# Changing a nanobody's interface with a Streptomyces toxin-domain protein

The target is a polymorphic toxin type 30 domain-containing protein from Streptomyces, possibly just one domain of it.

Target sequence: MTNPHAWADPLGLAPCPSRVEGGGWDVRGRNPLDIVPGDAEMRTLKPDPNGGAQKGVEYKWQDSETGNTVRLRVHDKDGTAPPGSNAANGGIYRLSIGGRYQDEAGNLYHRQVHNPNSPNYNDNAAHATHIPWPTQFPLPY

Starting nanobody (VHH) sequence: QVQLVETGGGLVQPGGSLRLSCTASGFRVRFYPLTWYRQAPGKQRELVAVISLIGDSTNYTDSVRGRFTISRDNTKNMVYLQMNSLKPEDTAVYYCNVEAYESWGQGTQVTVSS

The two are predicted to dock like this:
């Protein structure tokens, strides 16, 4: 029952965020980076030449429970995002497990929730999976 | 709660050395680019040293290059500034932080006097 995220807190001062049924993490009130294992692959994101996000970091690892690829991608305000969206208003992160995105509470959504031509289109889920960066924690970029 | 606590400052003669430490809590230094700044009396806070997120590449303001070394210990969640060949113009309060974070620690005073 060793949770790989328990040792991602090297001082042991903050427990790893809980996994919920369905496999996501409940990260409400937490630094989202608390779920990232110490050996996660990291890369910086290139500035978007069309005026989208200019700074960001992506963390990538394999989910020990399922073997799925997990990606946590943090970036600054996206100037090309729809007005009123979280990405248009400030820095956000997105967290995906096997290509499915979660909201802040750990609910996983269908891959096509962003596609208005899909029967799985869900504007509320598309919005909820672009999660504003919690301002009490420093940005990694 | 995010905190940055700087220690290791003191009074030192010109040519001497000090090692500053910064203990971070509320975030893991492993996943952040980190910076030392300093502020002399009556002056604006200025950048001293940066260590990058990926590859741990370092950069320094010209006046300290070759004399100061930034490093981090991800296991202890700490950032360091080794200061050698200290000069009176290095006298300042030193702070560690991440870029764009608006909250600061109390800093640590370094005084270089003959």

Residues are numbered sequentially along each chain, not by an antibody scheme. All structures and outcomes here are computed predictions, untested by experiment.

The site combines exposed backbone with hydrophobic patches. In the nanobody's CDR1, Arg28 and Arg30 hydrogen-bond to the backbone of target Leu33, Val36 and Gly38, while Phe31 rests against target Val36, Met42 and Tyr59. Leu53 and Ile54 of CDR2 cover the strands around target Met42. The nanobody's Val2, Phe27, Tyr32, Val98 and Tyr101 gather around target Pro138.

Each mutant is built from, and compared with, the parent sequence, meaning the best design so far.

## Gly26→His/Arg30→Lys/Phe31→Glu/Val98→Tyr

Against the parent sequence, this mutant loses heavily on predicted affinity. No reliable binding pose emerges. Glu31 would bring a charge into a hydrophobic patch, a plausible cost, but any of the four changes could contribute.

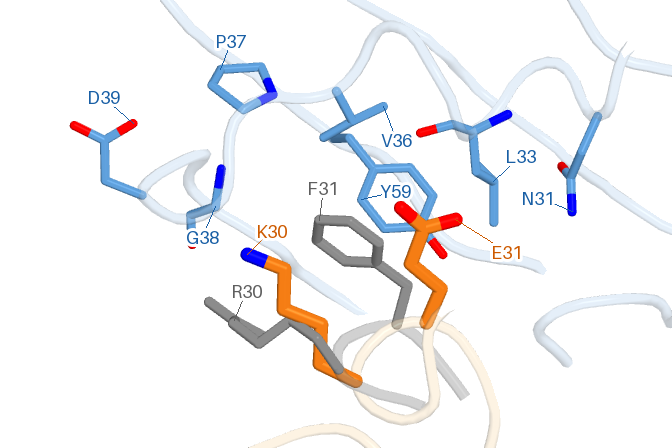
Phe31→Glu and Arg30→Lys are laid onto the parent's pose near target Val36, Gly38 and Tyr59, with old side chains gray, new ones orange and target residues blue. Dashes in these pictures mark polar contacts in a single prediction; the discussion ignores those that don't recur across predictions.

## Gly26→Asp

Under Gly26→Asp, predicted binding is much worse. Gly26 grazes target Asn31 and Phe137, whereas Asp26 makes no lasting contact. The nanobody shifts: Arg28 gains a salt bridge to target Asp34, but hydrogen bonds to the backbone of target Val36 and Pro138 disappear. Glycine may allow a loop shape that aspartate disfavors.

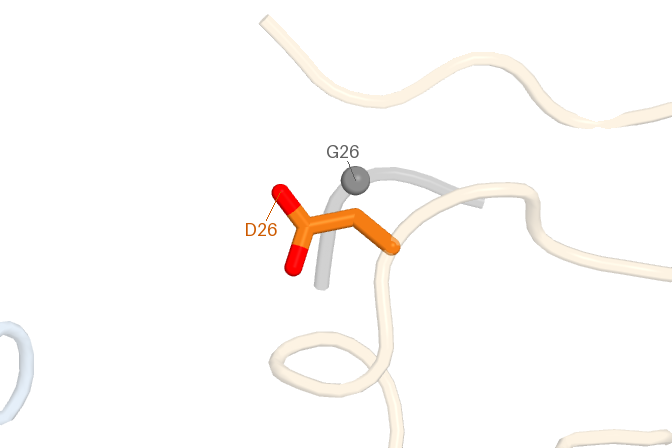
Gly26→Asp is shown with the parent laid onto the new pose and no target residue close enough to draw.

## Phe31→Tyr

Phe31→Tyr leaves the nanobody's modelled hold on the target looser. Tyrosine keeps the phenylalanine's contacts and adds hydrogen bonds to the backbone of target Val36, Pro37 and Gly38. The contacts do not explain the loss, though stripping water from a hydroxyl can cost more than its new bonds repay.

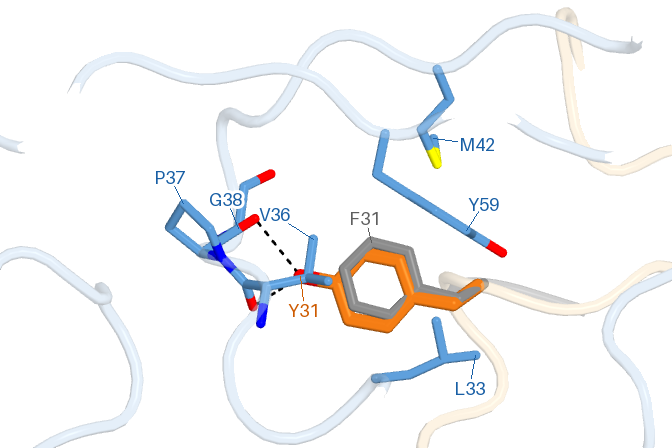
Phe31→Tyr is shown among target Val36, Pro37, Gly38, Met42 and Tyr59.

## Tyr32→Met

The Tyr32→Met mutant loses to the parent sequence on computed affinity. Methionine still lies against target Pro138, Leu139 and Pro140, but gives up contact with target Leu33 and hydrogen bonds to target Asn31 and Pro138. Hydrophobic bulk alone seems a poor substitute for a ring with a polar tip.

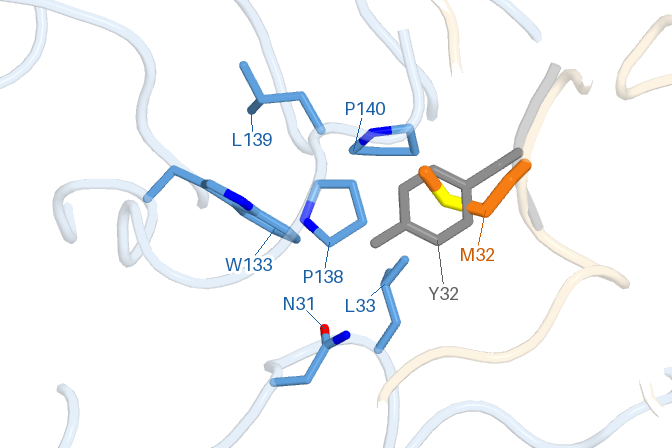
Tyr32→Met is shown beside target Asn31, Leu33 and Pro138 to Pro140.

## Phe31→Leu/Leu53→Pro/Ser57→Asp

With these changes, binding is expected to be worse. Leu31 trades target Val36 and Met42 for target Leu33, Pro53 only brushes target Met42 where leucine sat firmly, and position 57 still has no steady partner. In the shifted pose, Asp56 hydrogen-bonds to target Thr44, but Tyr32 loses its bond to target Pro138 and its packing against target Pro140. Thinner packing may account for the loss.

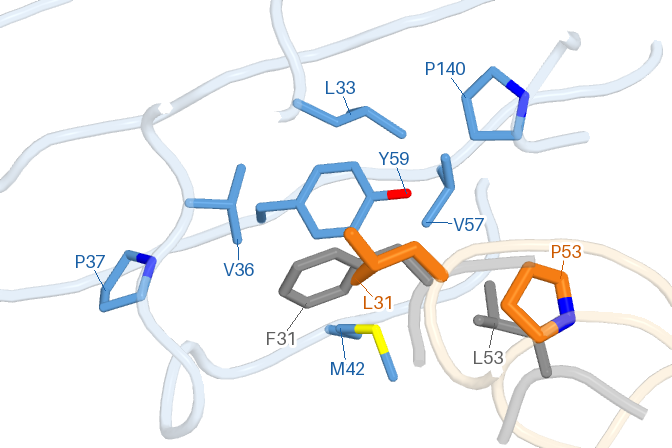
Phe31→Leu and Leu53→Pro are shown with target Leu33, Met42, Val57, Tyr59 and Pro140.

## Tyr32→Gln/Leu53→Val/Tyr101→Ser

These changes leave the predicted hold far looser, and the nanobody cannot be placed with confidence. Two rings that flank target Pro138 are removed and the side chain over target Met42 and Val57 is shortened, probably sacrificing too much hydrophobic surface at once.

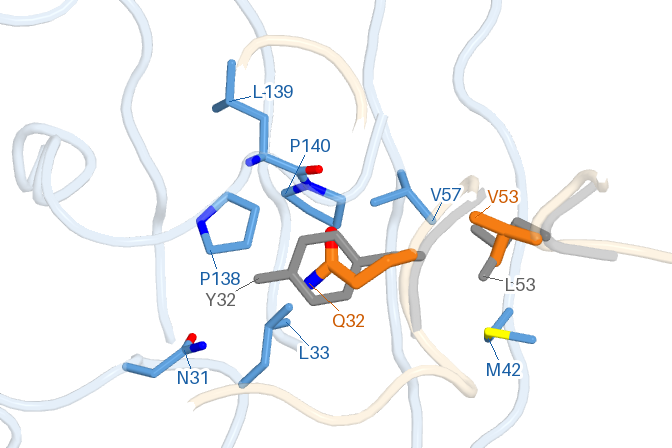
Tyr32→Gln and Leu53→Val are shown with target Leu33, Met42, Val57 and Pro138.

## Gly26→Pro/Tyr32→Gly/Leu53→Phe/Tyr101→Trp

This mutant falls far behind the parent sequence on predicted affinity. Without a dependable pose, its contacts are unknown. Gly32 deletes a well-connected side chain, Pro26 constrains CDR1, and the larger residues at 53 and 101 may not fit.

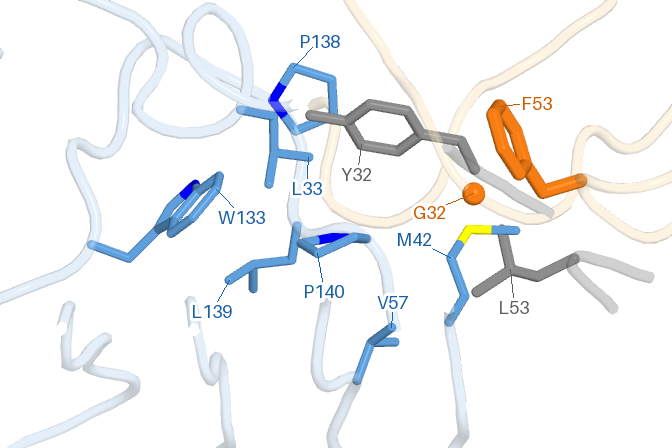
Tyr32→Gly and Leu53→Phe are laid onto the parent's pose near target Leu33, Met42, Val57 and Pro138.

## Phe31→Leu/Leu53→Pro/Ile54→Leu/Glu102→Asn

Under these changes, modelled binding is much worse, and the pose is uncertain. Phe31, Leu53 and Ile54 all touch target Met42 in the parent sequence, so reshaping them together may undo that patch. Glu102 has no regular contact to lose.

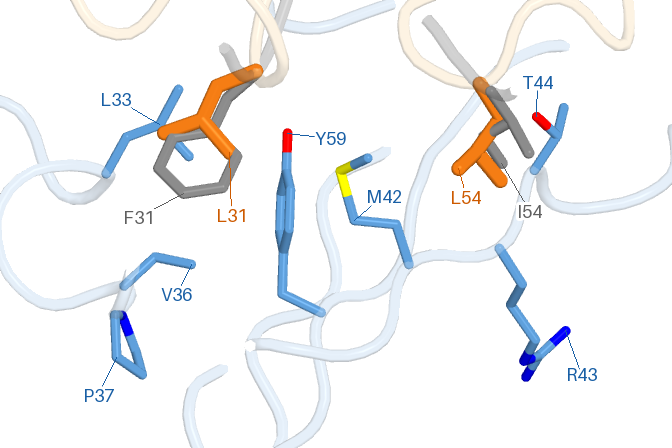
Phe31→Leu and Ile54→Leu are shown near target Val36, Met42, Arg43 and Tyr59.

## Gly26→Leu/Arg30→His/Phe31→Trp/Tyr32→Arg

This set leaves the computed grip far weaker, with no trustworthy pose. All four changes fall in CDR1. Trp31 may crowd target Tyr59, and Arg32 would put a charge beside target Leu33 and Pro138, but their effects cannot be separated from the others.

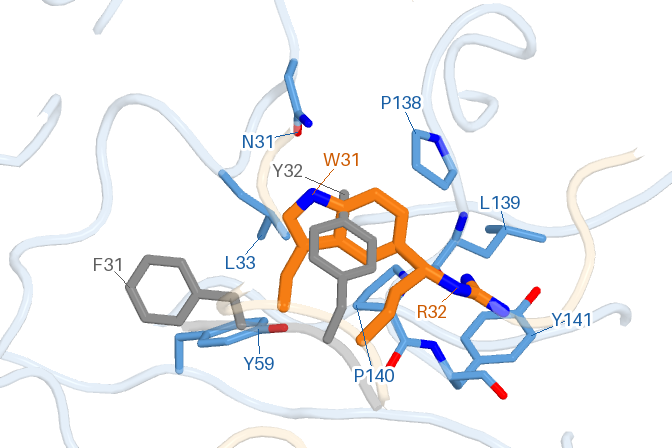
Phe31→Trp and Tyr32→Arg are laid onto the parent's pose near target Leu33, Tyr59 and Pro138.

## Arg28→Asn/Tyr32→Val/Pro33→Arg/Leu53→His

Against the parent sequence, this mutant loses by a wide margin on expected affinity. It settles into no clear pose. Asn28 may be too short to reach the backbone of target Leu33 and Val36, and Val32 lacks tyrosine's reach and hydroxyl.

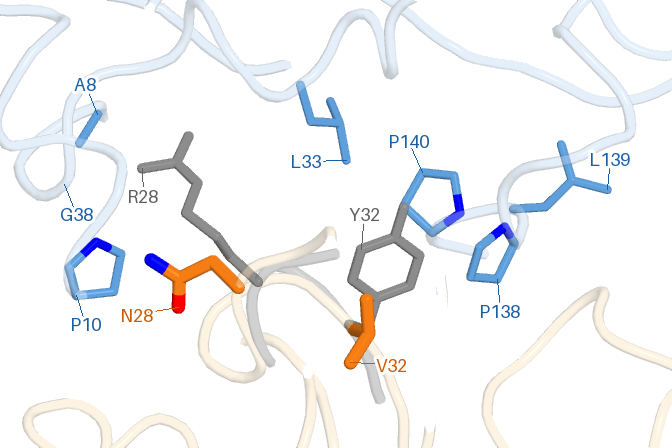
Arg28→Asn and Tyr32→Val are laid onto the parent's pose near target Leu33, Gly38 and Pro138.

## Ser52→Asn/Ser57→Asp/Glu99→Leu/Glu102→Asp

With these changes, predicted binding is better, and the mutant becomes the parent sequence. None of the four original residues contacts the target steadily, and among the replacements only Leu99 makes a glancing contact, with target Tyr141. The contacts explain little, and no single change can take the credit.

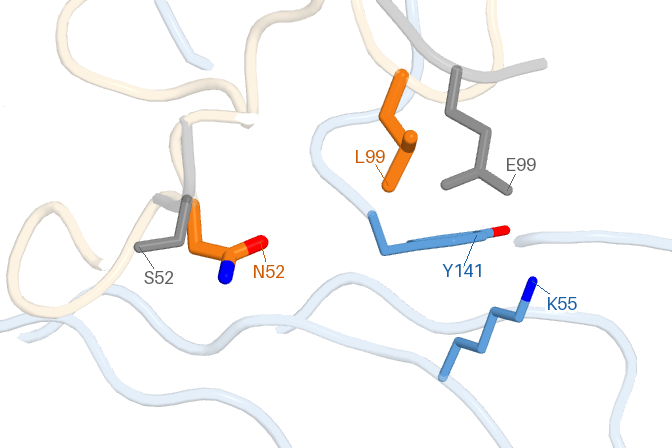
Glu99→Leu and Ser52→Asn are shown with target Lys55 and Tyr141.

## Arg30→Tyr

Arg30→Tyr leaves the modelled hold much looser than the new parent's. Tyrosine bonds to the backbone of target Ala40 instead of Gly38 and lies against target Met42 and Tyr59. Neighboring Phe31 loses its packing on target Met42 and its backbone hydrogen bond to target Tyr59, which suggests that the two rings compete for one patch.

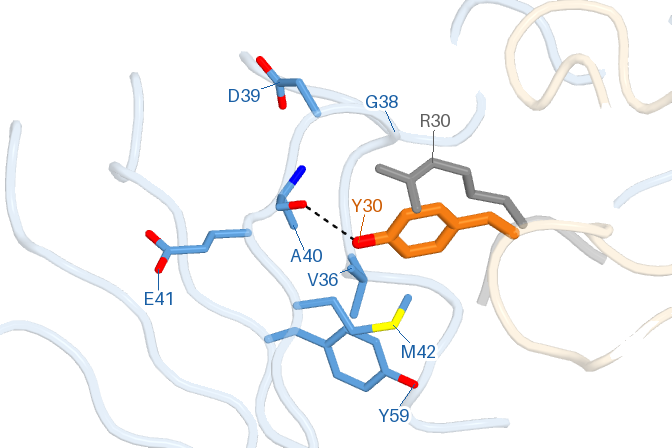
Arg30→Tyr is shown beside target Gly38, Ala40, Met42 and Tyr59.

## Phe31→Leu/Leu53→Pro/Ala100→Gly

This mutant wins on predicted affinity and is carried forward as the parent sequence. Leu31 exchanges target Val36 and Met42 for target Leu33 while keeping its backbone bond to target Tyr59. Pro53 retains target Met42 and Val57 and adds target Pro140, and Gly100 gives up a faint touch on target Tyr141. The pose shifts, bringing Val2 and Phe27 onto target Leu11 as Phe27 leaves target Pro138.

The same Leu31/Pro53 pair appears in two earlier losing mutants. Its value apparently depends on context, perhaps on flexible Gly100 or on the inherited changes at 52, 99 and 102.

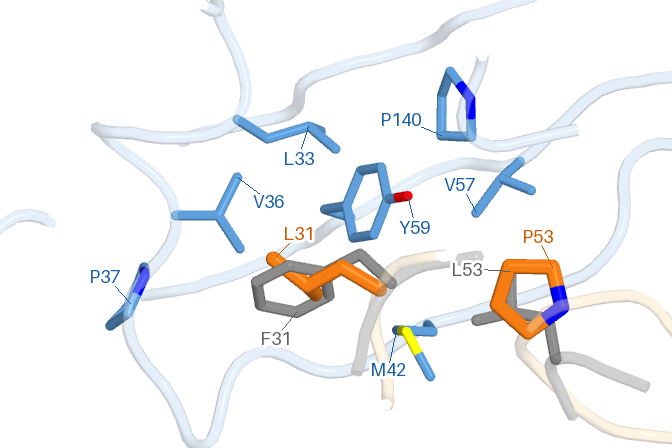
Phe31→Leu and Leu53→Pro are shown among target Leu33, Met42, Val57, Tyr59 and Pro140.

## Asp102→Asn

Under Asp102→Asn, computed binding is essentially unaffected, so the parent sequence keeps Asp102. Neither residue engages the target steadily, and although Pro53 slips off target Val57, the charge at 102 seems to matter little.

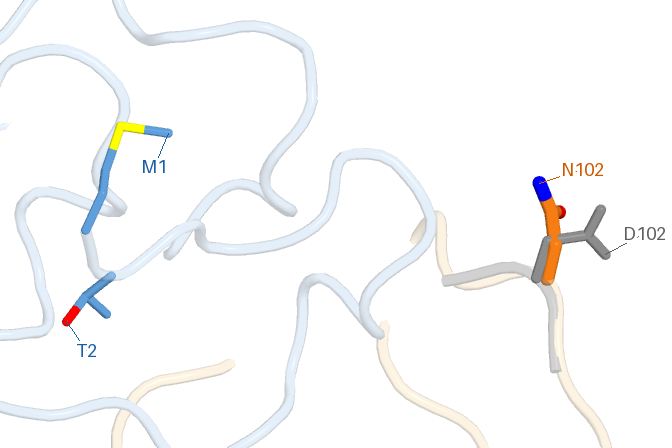
Asp102→Asn is shown with target Met1 and Thr2.

## Phe27→Leu/Tyr32→Phe/Asp56→Asn

These changes leave the predicted hold far looser. The pose moves, and position 27 leaves target Leu11 for target Gly38. Phe32 cannot make tyrosine's hydrogen bond to target Asn31 and also loses target Leu11 and Pro138. Asn56 preserves the bond to target Thr44, so the CDR1 changes are the likelier cause.

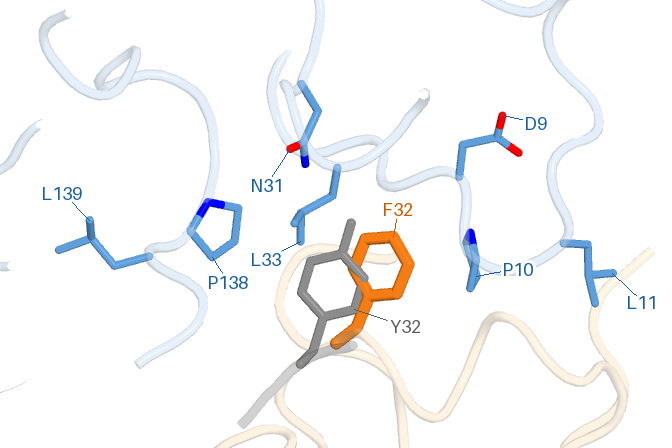
Tyr32→Phe is shown near target Pro10, Leu11, Asn31 and Leu33.

## Pro53→Leu/Tyr101→Phe/Asp102→Glu

Against the parent sequence, this mutant loses heavily on modelled affinity. The parent's Tyr101 hydrogen-bonds to target Asp9 and lies along target Asp9 to Leu11, whereas Phe101 sits on target Pro138. Leu53 lacks proline's contact with target Pro140, position 102 stays unengaged, and Val2 and Phe27 leave target Leu11. The nanobody seems to slide back toward its starting pose.

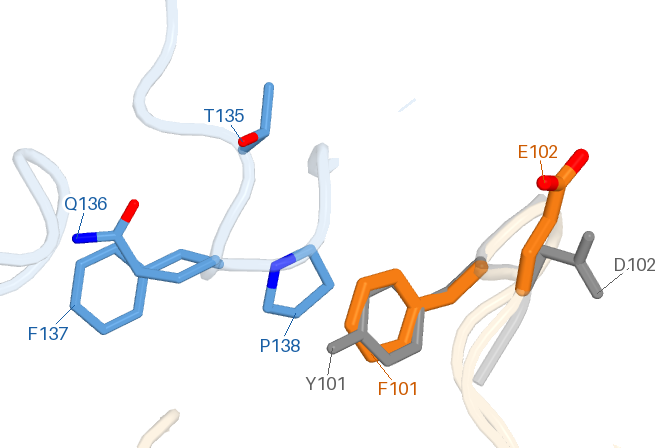
Tyr101→Phe and Asp102→Glu are shown near target Thr135 to Pro138, with the parent laid onto the new pose.

## Pro33→Asp/Pro53→Leu/Leu99→Arg

With these changes, binding is predicted to be worse. Asp33 forms a backbone-to-backbone hydrogen bond with target Pro140 but loses proline's packing on target Pro140 and Tyr141. Arg99 approaches target Lys55, where like charges probably repel. Once again Leu53 misses target Pro140, and Val2 and Phe27 lose target Leu11.

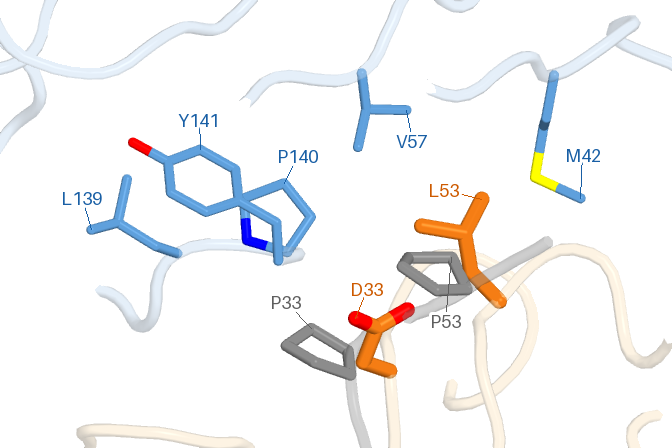
Pro53→Leu and Pro33→Asp are shown with target Met42, Val57, Pro140 and Tyr141.

## Pro33→Ala

Pro33→Ala leaves the predicted hold tighter, and the change is kept. Unlike proline, alanine has a backbone NH to donate, and Ala33 makes a backbone hydrogen bond with target Pro140 while still touching target Tyr141. Leu31 gains target Val36 and Tyr101 gains target Pro138, although Tyr32 leaves that proline and Arg28 loses a bond to target Pro37. Asp33 makes the same kind of backbone bond in a losing mutant, so the benefit may lie in adding it while preserving nearby packing.

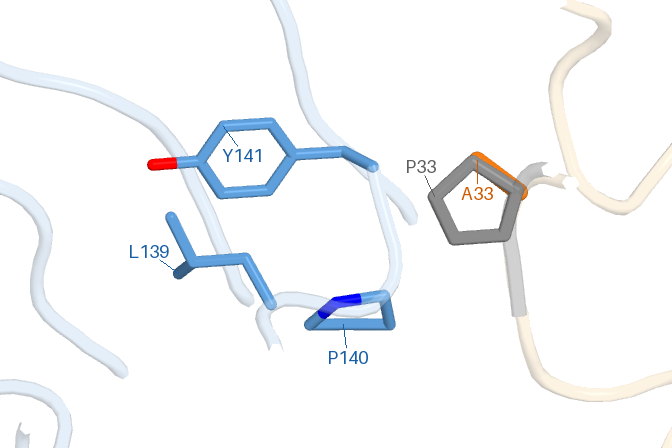
Pro33→Ala is shown beside target Leu139, Pro140 and Tyr141.

## The resulting design

The best design carries Phe31→Leu/Pro33→Ala/Ser52→Asn/Leu53→Pro/Ser57→Asp/Glu99→Leu/Ala100→Gly/Glu102→Asp. It is predicted to bind far better than the starting nanobody, with a confidently modelled interface.

Final sequence: QVQLVETGGGLVQPGGSLRLSCTASGFRVRLYALTWYRQAPGKQRELVAVINPIGDDTNYTDSVRGRFTISRDNTKNMVYLQMNSLKPEDTAVYYCNVLGYDSWGQGTQVTVSS

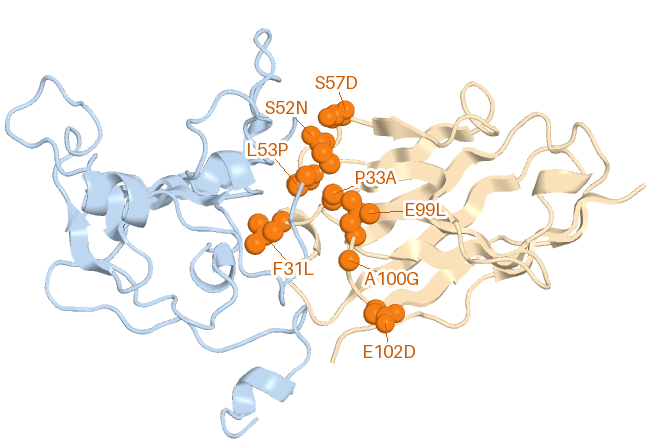
The whole final complex is shown with the target pale blue, the nanobody pale orange and the side chains that differ from the start as orange spheres.

## What this target wants from a binder

The predictions favor a CDR1 that binds the target's exposed backbone, with arginines at 28 and 30 reaching the stretch from target Leu33 to Ala40, and a small alanine at 33 pairing with target Pro140. Position 31 suits a nonpolar side chain against target Tyr59. Position 32 suits tyrosine, which combines packing on target Leu33 with a hydrogen bond to target Asn31.

On one flank, the favored design covers target Met42 and Val57 with nonpolar Pro53 and Ile54. Polar residues line that patch: Asn52 and Asp56 bond to target Thr44, and Asp57 forms a salt bridge with target Lys55. On the other flank, Val2, Phe27, Val98 and Tyr101 surround target Leu11, with Tyr101 also bonding to target Asp9. Several of these residues change only in groups or not at all, so their individual worth is uncertain.

The predictions disfavor aspartate at 26, tyrosine at 30 or 31, and methionine at 32. Less directly, they argue against other replacements of Tyr32, losing Tyr101, restoring Leu53 once the pose has shifted, and placing positive charge near target Lys55. They favor new hydrogen bonds only in some settings, so judge each one together with the packing and pose around it.